The target is a response regulator from Bacillales.

Target sequence: MNLTIKSNKLVIIKRDRILFIPLNEIFNFERFNQKTYIQTYNEEIHIRDSLKYLETILPEQFKRTHRSFIINTEHVRELKVLNNNTYEAFLPGDNQALVNRELIKLVL

Starting nanobody, numbered sequentially along the chain: QVQLQESGGGLVMTGGSLRLSCAVSGRTDDLNLYAWFRQAPGKEREFVSGMSWFYEVSYSADSVKDRFTISRDKTKNTVYLQMNSLKPEDTAVYYCAASSSRKFGLVRRERGYDYWGQGTQVTVSS

Structure prediction before any mutation:
């Protein structure tokens, strides 16, 4: 296990370092090409763990809003209609994520 | 490197349909954003329609929504623009563009794209 939650931090164990990231500094998780990217206040971090696994360990403010995104709902600044099936969620630092229309209630 | 080559342009009557193709070759595994832009004579190049392959979402400019659809055939590594109900105002050179960017917010911006085709002329007549 290279990924855990402890004391309101996401603890990421990598080959050459261990990262302790406060949960309130995480904006979203993005799945792209078999990697998961973690958007934080200061940096982008990537891991191999799936969004499905992350759903099992992340606290309630983190919602799976799209097959490719988990967002921290406490940081959503705006939701805009993108098309008939999707909203764009705007987060700090020009970070954007996608929200399926049928899942918008998770963000409201 | 990535190369893009458009085809399928030409002359079509008002109300007609046309499908543009963009053959994508080279190192394509990480490409995510694909788009069509167009430039009419004497005007700035403008966004037409775009998509993210990995996020499975697309977006079209208001002037062409409901008429134009972008798609991609992964097997053929080809991006398409289906253009229906064509109007004289759609006359332009159409450009295919691509990038590895993960930021869908850039789908409608020229700066979101690293690779561009040479363009194909579409002319819509009365």

All structures and binding effects here are predictions rather than measurements, and may be mistaken.

## Mutant 1

Glu56Phe, Arg102Met and Phe104Lys together score below the starting design, which remains the working design. Originally, Glu56 in CDR2 forms a salt bridge with target Arg67. In CDR3, Arg102 pairs with target Glu30 and Glu44, and Phe104 rests on target Leu82. The mutant cannot be placed reliably, perhaps because it gives up both charge pairings and a hydrophobic contact.

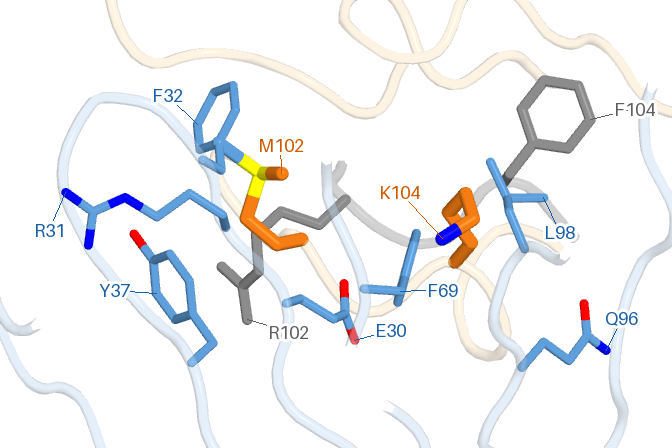
Arg102Met and Phe104Lys near target Glu30, Phe32, Tyr37 and Leu98, with old side chains gray, new ones orange and target residues blue. Each close-up shows one of several predicted models, with close polar atoms joined by dashes; the text counts only contacts that most of the models share.

## Mutant 2

With Lys103Tyr and Gly105Arg in CDR3, the nanobody is predicted to bind more tightly and becomes the working design. Lys103 had no stable contact, and Tyr103 only grazes target Glu44 and Gln96. Arg105 replaces glycine's backbone hydrogen bond to target Gln96 with a salt bridge to target Asp94, while binder residues 102 and 104 now bond to Gln96 through the backbone. The added charge pair is a plausible contributor, though neither mutation is tested alone.

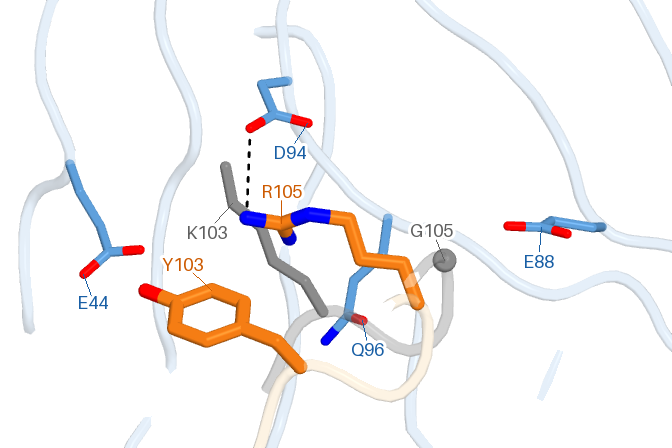
Gly105Arg and Lys103Tyr with target Glu44, Glu88, Asp94 and Gln96.

## Mutant 3

Asn32Glu in CDR1, combined with Arg102His, scores below the working design. Binder residue 32 touches target Phe32 either way. His102 keeps arginine's packing on target Phe32 and Tyr37 but, being shorter and mostly neutral, loses the salt bridges to Glu30 and Glu44. That may cost more than new bridges from binder Arg108 and Arg109 return.

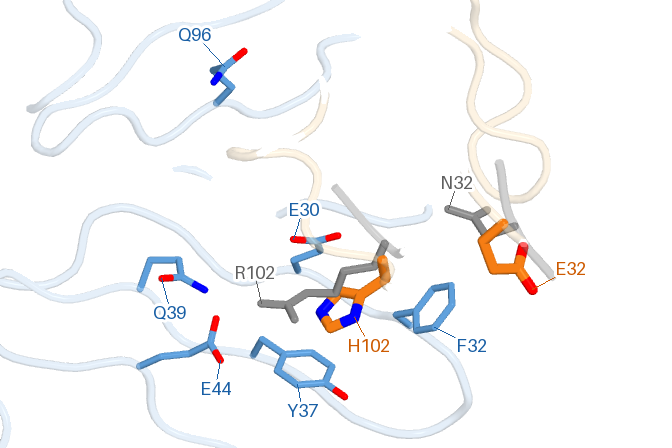
Arg102His and Asn32Glu beside target Glu30, Phe32, Tyr37 and Glu44.

## Mutant 4

The combination of Tyr55Trp, Ser58Asp and Arg105Pro is predicted to bind far more weakly. Tyr55 in CDR2 had nestled among target Glu30, Phe32, Ser68 and Phe69, and Ser58 made a backbone hydrogen bond to target Asn83. No dependable pose emerges. Tryptophan may be too bulky for that site, while proline removes the charge that paired with target Asp94 and restricts the loop.

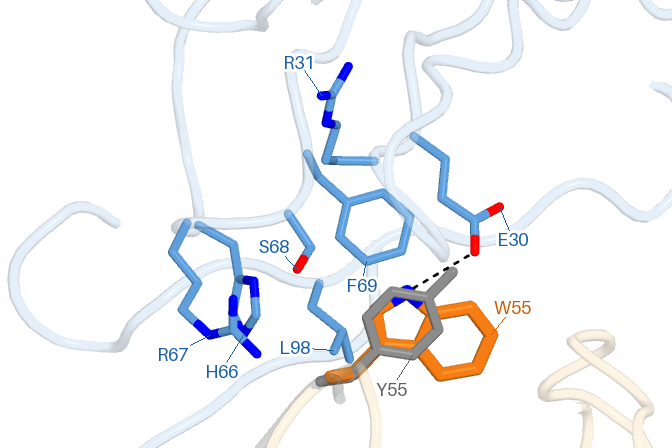
Tyr55Trp among target Glu30, His66, Ser68 and Phe69.

## Mutant 5

Arg102Gly with Arg105Gly scores about level with the working design, which is retained. The salt bridges to target Glu30, Glu44 and Asp94 disappear, and Gly102 merely brushes target Phe32. However, the Gly105 backbone and binder Tyr103 now reach target Glu30, and binder Asp62 pairs with target Lys80. A more flexible loop may find compensating contacts, so these arginines are not indispensable.

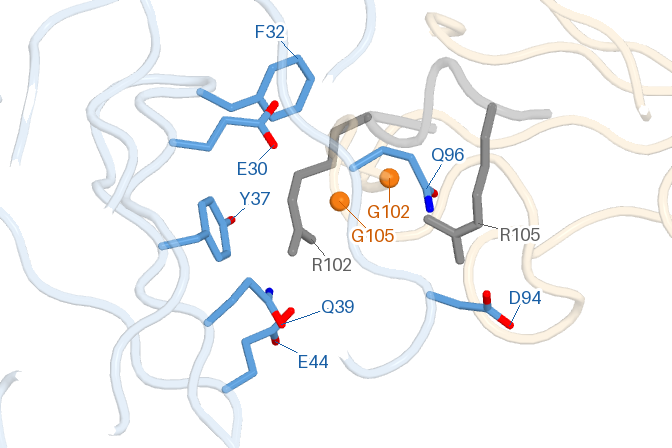
Arg102Gly and Arg105Gly with target Glu30, Phe32, Glu44 and Asp94.

## Mutant 6

Arg102Thr and Phe104Met score far below the working design. Threonine lacks the reach and charge to pair with target Glu30 and Glu44, and methionine replaces a ring that lay against target Glu88, Gln96 and Leu98. The pose is uncertain, but threonine may also deny the loop the freedom that glycine offered.

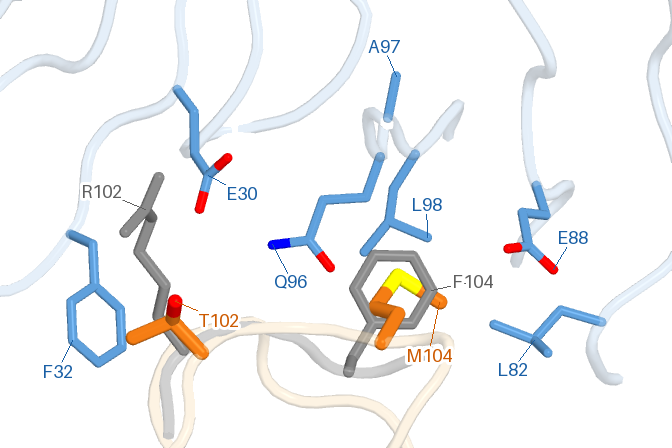
Phe104Met and Arg102Thr, laid onto the earlier design's pose, near target Glu30, Phe32, Gln96 and Leu98.

## Mutant 7

Tyr55Phe and Ser101Phe leave predicted binding essentially unchanged, and neither is carried forward. Phe55 loses the hydrogen bond to target Glu30 but packs against the same residues, suggesting that the ring matters more than the hydroxyl. In CDR3, Ser101 skimmed target Phe32, and Phe101 finds no lasting partner.

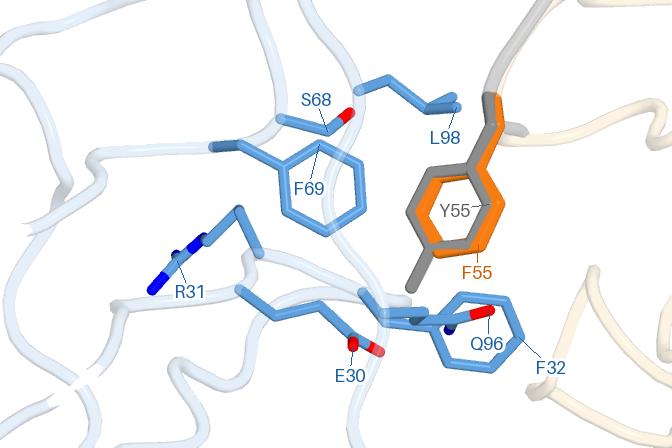
Tyr55Phe among target Glu30, Phe32, Ser68 and Phe69.

## Mutant 8

Predicted binding is much weaker with Tyr55Ser, Tyr59Ala and Tyr103Glu. The small CDR2 replacements remove rings that covered target Phe32, Phe69 and Leu82, and Glu103 puts a negative charge where tyrosine lay near target Glu44. Lost packing and repulsion could both contribute, but there is no trustworthy pose to check.

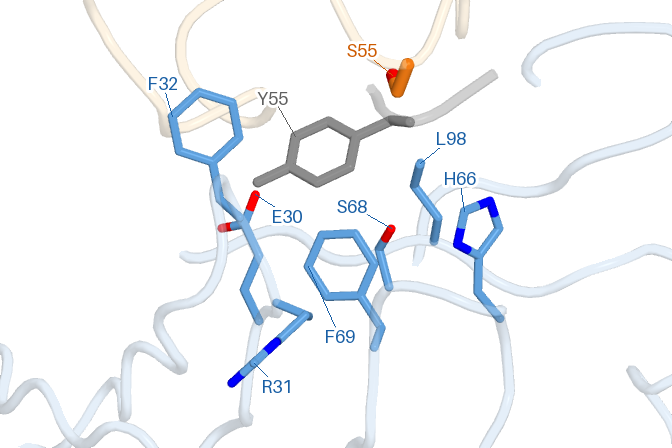
Tyr55Ser near target Glu30, Phe32, Ser68 and Phe69.

## Mutant 9

A mutant carrying Phe54Glu, Tyr55Arg and Tyr103Leu scores far below the working design. Phe54 in CDR2 had packed on target Phe32 alongside Tyr55, whereas Tyr103 made only glancing contacts. The complex is not modelled with confidence. Two charged side chains are probably poor substitutes for rings against this aromatic patch.

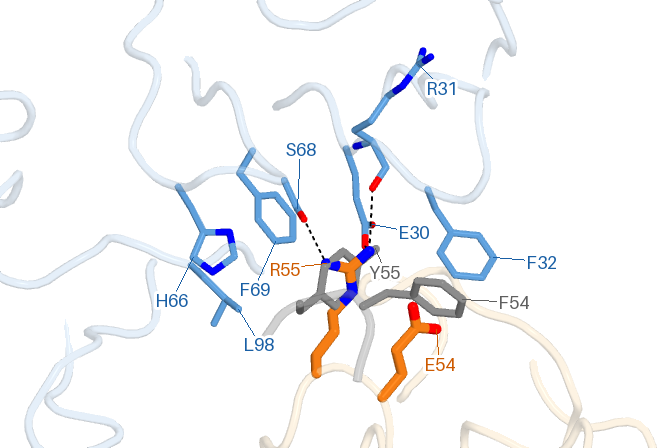
Tyr55Arg and Phe54Glu near target Glu30, Arg31, Phe32 and Phe69.

## Mutant 10

Tyr55Phe, Ser58Tyr and Arg109Asp together score above the working design and replace it. Phe55 again keeps its packing without the hydrogen bond to target Glu30. Tyr58 trades serine's backbone bond to target Asn83 for light contact with Leu82 and Asn83, and CDR3 residue 109 has no steady contact before or after. Elsewhere, binder Phe104 reaches target Phe69, and Arg105 bonds to the backbone of target Asn95. The mutated residues' own contacts do not explain the gain.

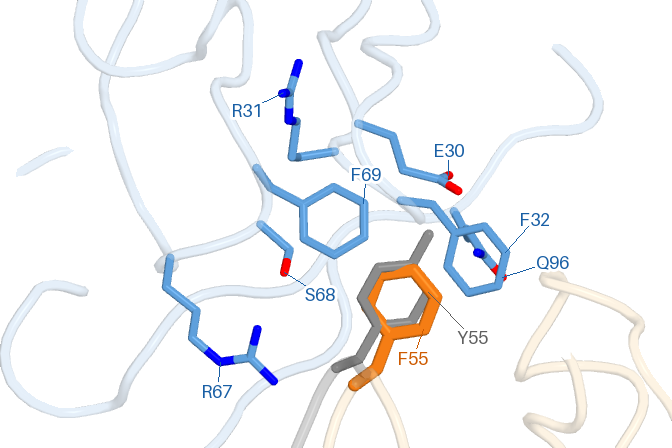
Tyr55Phe with target Glu30, Phe32, Ser68 and Phe69.

## Mutant 11

Phe54Glu paired with Phe104Tyr is predicted to bind much more weakly. Glu54 keeps contact with target Phe32 and the backbone bond to Arg67, but no longer packs on Arg31. Tyr104 gains a hydrogen bond to target Glu88 while losing its contacts with Phe69 and Gln96. Added polarity may be costly at either position, and Phe54Glu has now appeared in two large declines.

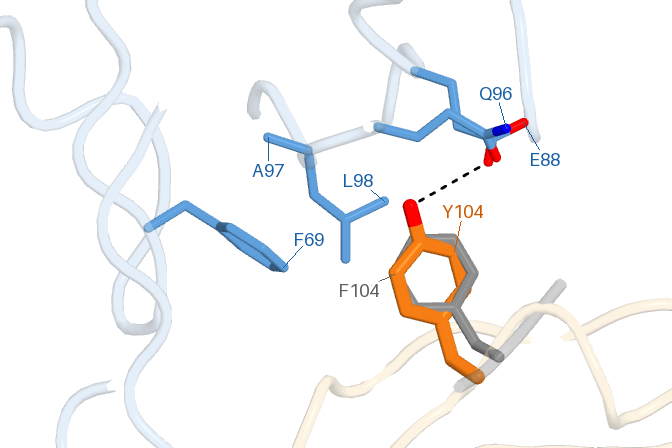
Phe104Tyr beside target Phe69, Glu88, Gln96 and Leu98.

## Mutant 12

Phe55Trp and Tyr58Arg score well below the working design. Trp55 gains target Leu98 but loses Phe32, and Arg58 replaces tyrosine's light contacts with a backbone bond to target Asn83. Binder Val57 also slips off target Leu82. As in mutant 4, the larger ring at 55 may fit poorly, although both mutants also place a charge at 58.

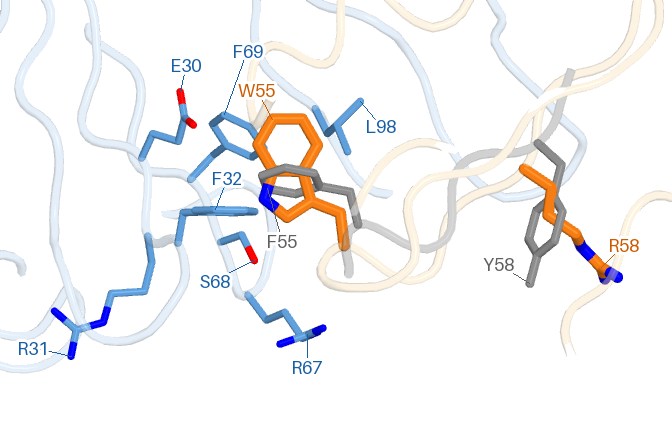
Phe55Trp and Tyr58Arg, with target Glu30, Phe32, Phe69 and Leu98 drawn.

## Mutant 13

Introducing Asn32Tyr, Glu56Lys and Arg105Ser makes predicted binding far weaker. Tyr32 adds bulk where asparagine met target Phe32, and Lys56 turns the attraction to target Arg67 into likely repulsion. Serine cannot match the reach of Arg105, which in the working design now pairs with target Glu88, packs on Phe90 and bonds to the Ala89 and Asn95 backbones. With no credible pose, the cause remains open.

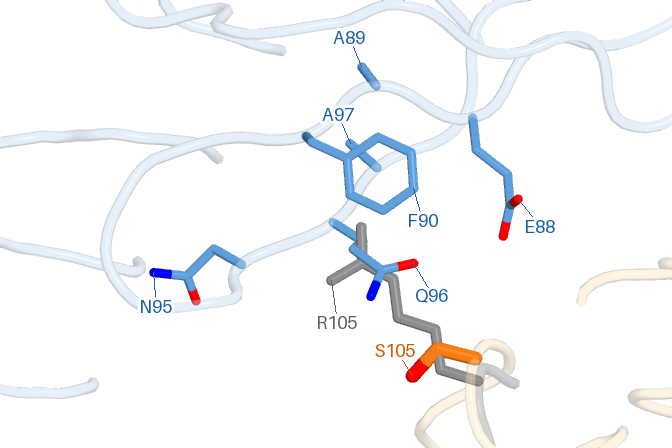
Arg105Ser near target Glu88, Ala89, Phe90 and Asn95.

## Mutant 14

Phe54Asn with Tyr59Arg scores below the working design. Asn54 stays on target Phe32 and adds a hydrogen bond to Asn33, but loses Arg31. Arg59 keeps tyrosine's contact with target Leu82 and gains a salt bridge to Glu88. These new polar bonds apparently do not make up for two aromatic rings.

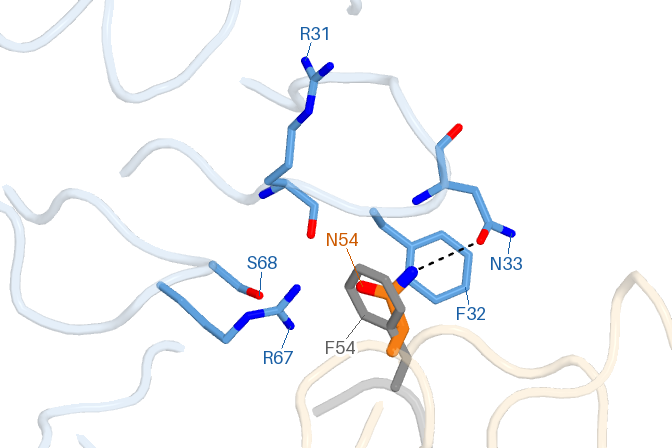
Phe54Asn beside target Arg31, Phe32, Asn33 and Arg67.

## Mutant 15

The nanobody with Tyr58Met and Arg102Leu is predicted to bind far more weakly, and its position on the target is unresolved. Tyr58 had only light contacts with target Leu82 and Asn83, so suspicion falls more on Leu102. It brings a hydrophobic side chain to where arginine paired with target Glu30 and Glu44.

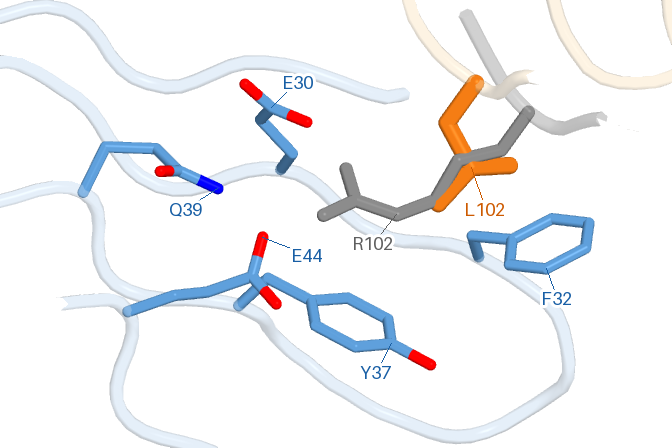
Arg102Leu near target Glu30, Phe32, Tyr37 and Glu44.

## Mutant 16

Val57Thr and Tyr113Leu score above the working design, and both are kept. In CDR2, Thr57 retains valine's packing on target Leu98 and exchanges the Leu82 contact for hydrogen bonds to Asn83 and Thr86. A hydroxyl on a similarly sized side chain seems to suit this partly polar spot. CDR3 residue 113 has no stable contact in either form, though an indirect effect is possible. Binder Phe104 loses packing on target Phe69, Glu88 and Gln96, so those contacts appear expendable.

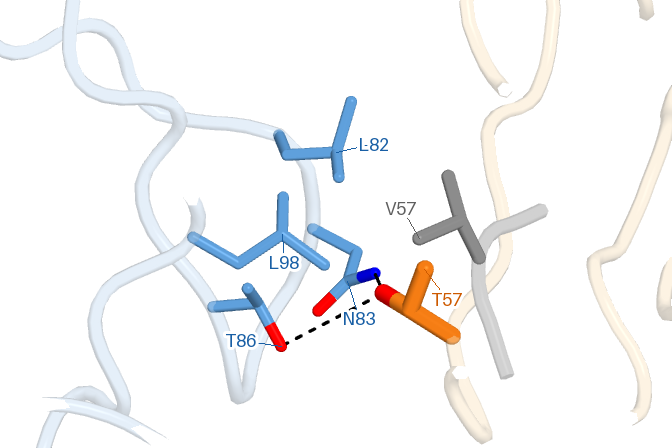
Val57Thr with target Leu82, Asn83, Thr86 and Leu98.

## The resulting design

Mutant 16 is the best overall and is predicted to bind far more tightly than the starting nanobody, with a confidently modelled interface. It carries Tyr55Phe, Val57Thr, Ser58Tyr, Lys103Tyr, Gly105Arg, Arg109Asp and Tyr113Leu.

Final sequence: QVQLQESGGGLVMTGGSLRLSCAVSGRTDDLNLYAWFRQAPGKEREFVSGMSWFFETYYSADSVKDRFTISRDKTKNTVYLQMNSLKPEDTAVYYCAASSSRYFRLVRDERGLDYWGQGTQVTVSS

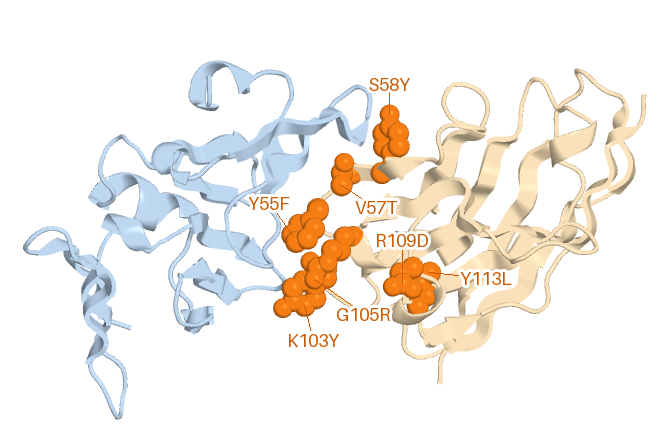
The final complex, with the target pale blue, the binder pale orange and side chains that differ from the start as orange spheres.

## What the target wants

Because the mutations come in groups, preferences at single positions are inferences. In CDR2, the predictions favor Phe54 against target Phe32, and phenylalanine or tyrosine at 55 against target Glu30, Phe32, Ser68 and Phe69. They also favor Glu56 opposite target Arg67, a small hydrogen-bonding residue such as Thr57 beside target Asn83 and Thr86, and Tyr59 on target Leu82.

In CDR3, the predictions favor Phe104 near target Leu82 and Gln96, flanked by arginines that meet the target's acidic residues: Arg102 with Glu30 and Glu44, Arg105 with Asp94 or Glu88, and Arg108 with Glu88. Glycine at both 102 and 105 is tolerated but brings no gain.

The predictions argue against polar replacements for the binder's rings at 54 and 104, tryptophan, serine or arginine at 55, and loss of the acid at 56. Methionine, histidine, threonine and leucine at 102 likewise appear only in lower-scoring mutants. An extra hydrogen bond or salt bridge looks most useful when the surrounding aromatic packing is preserved.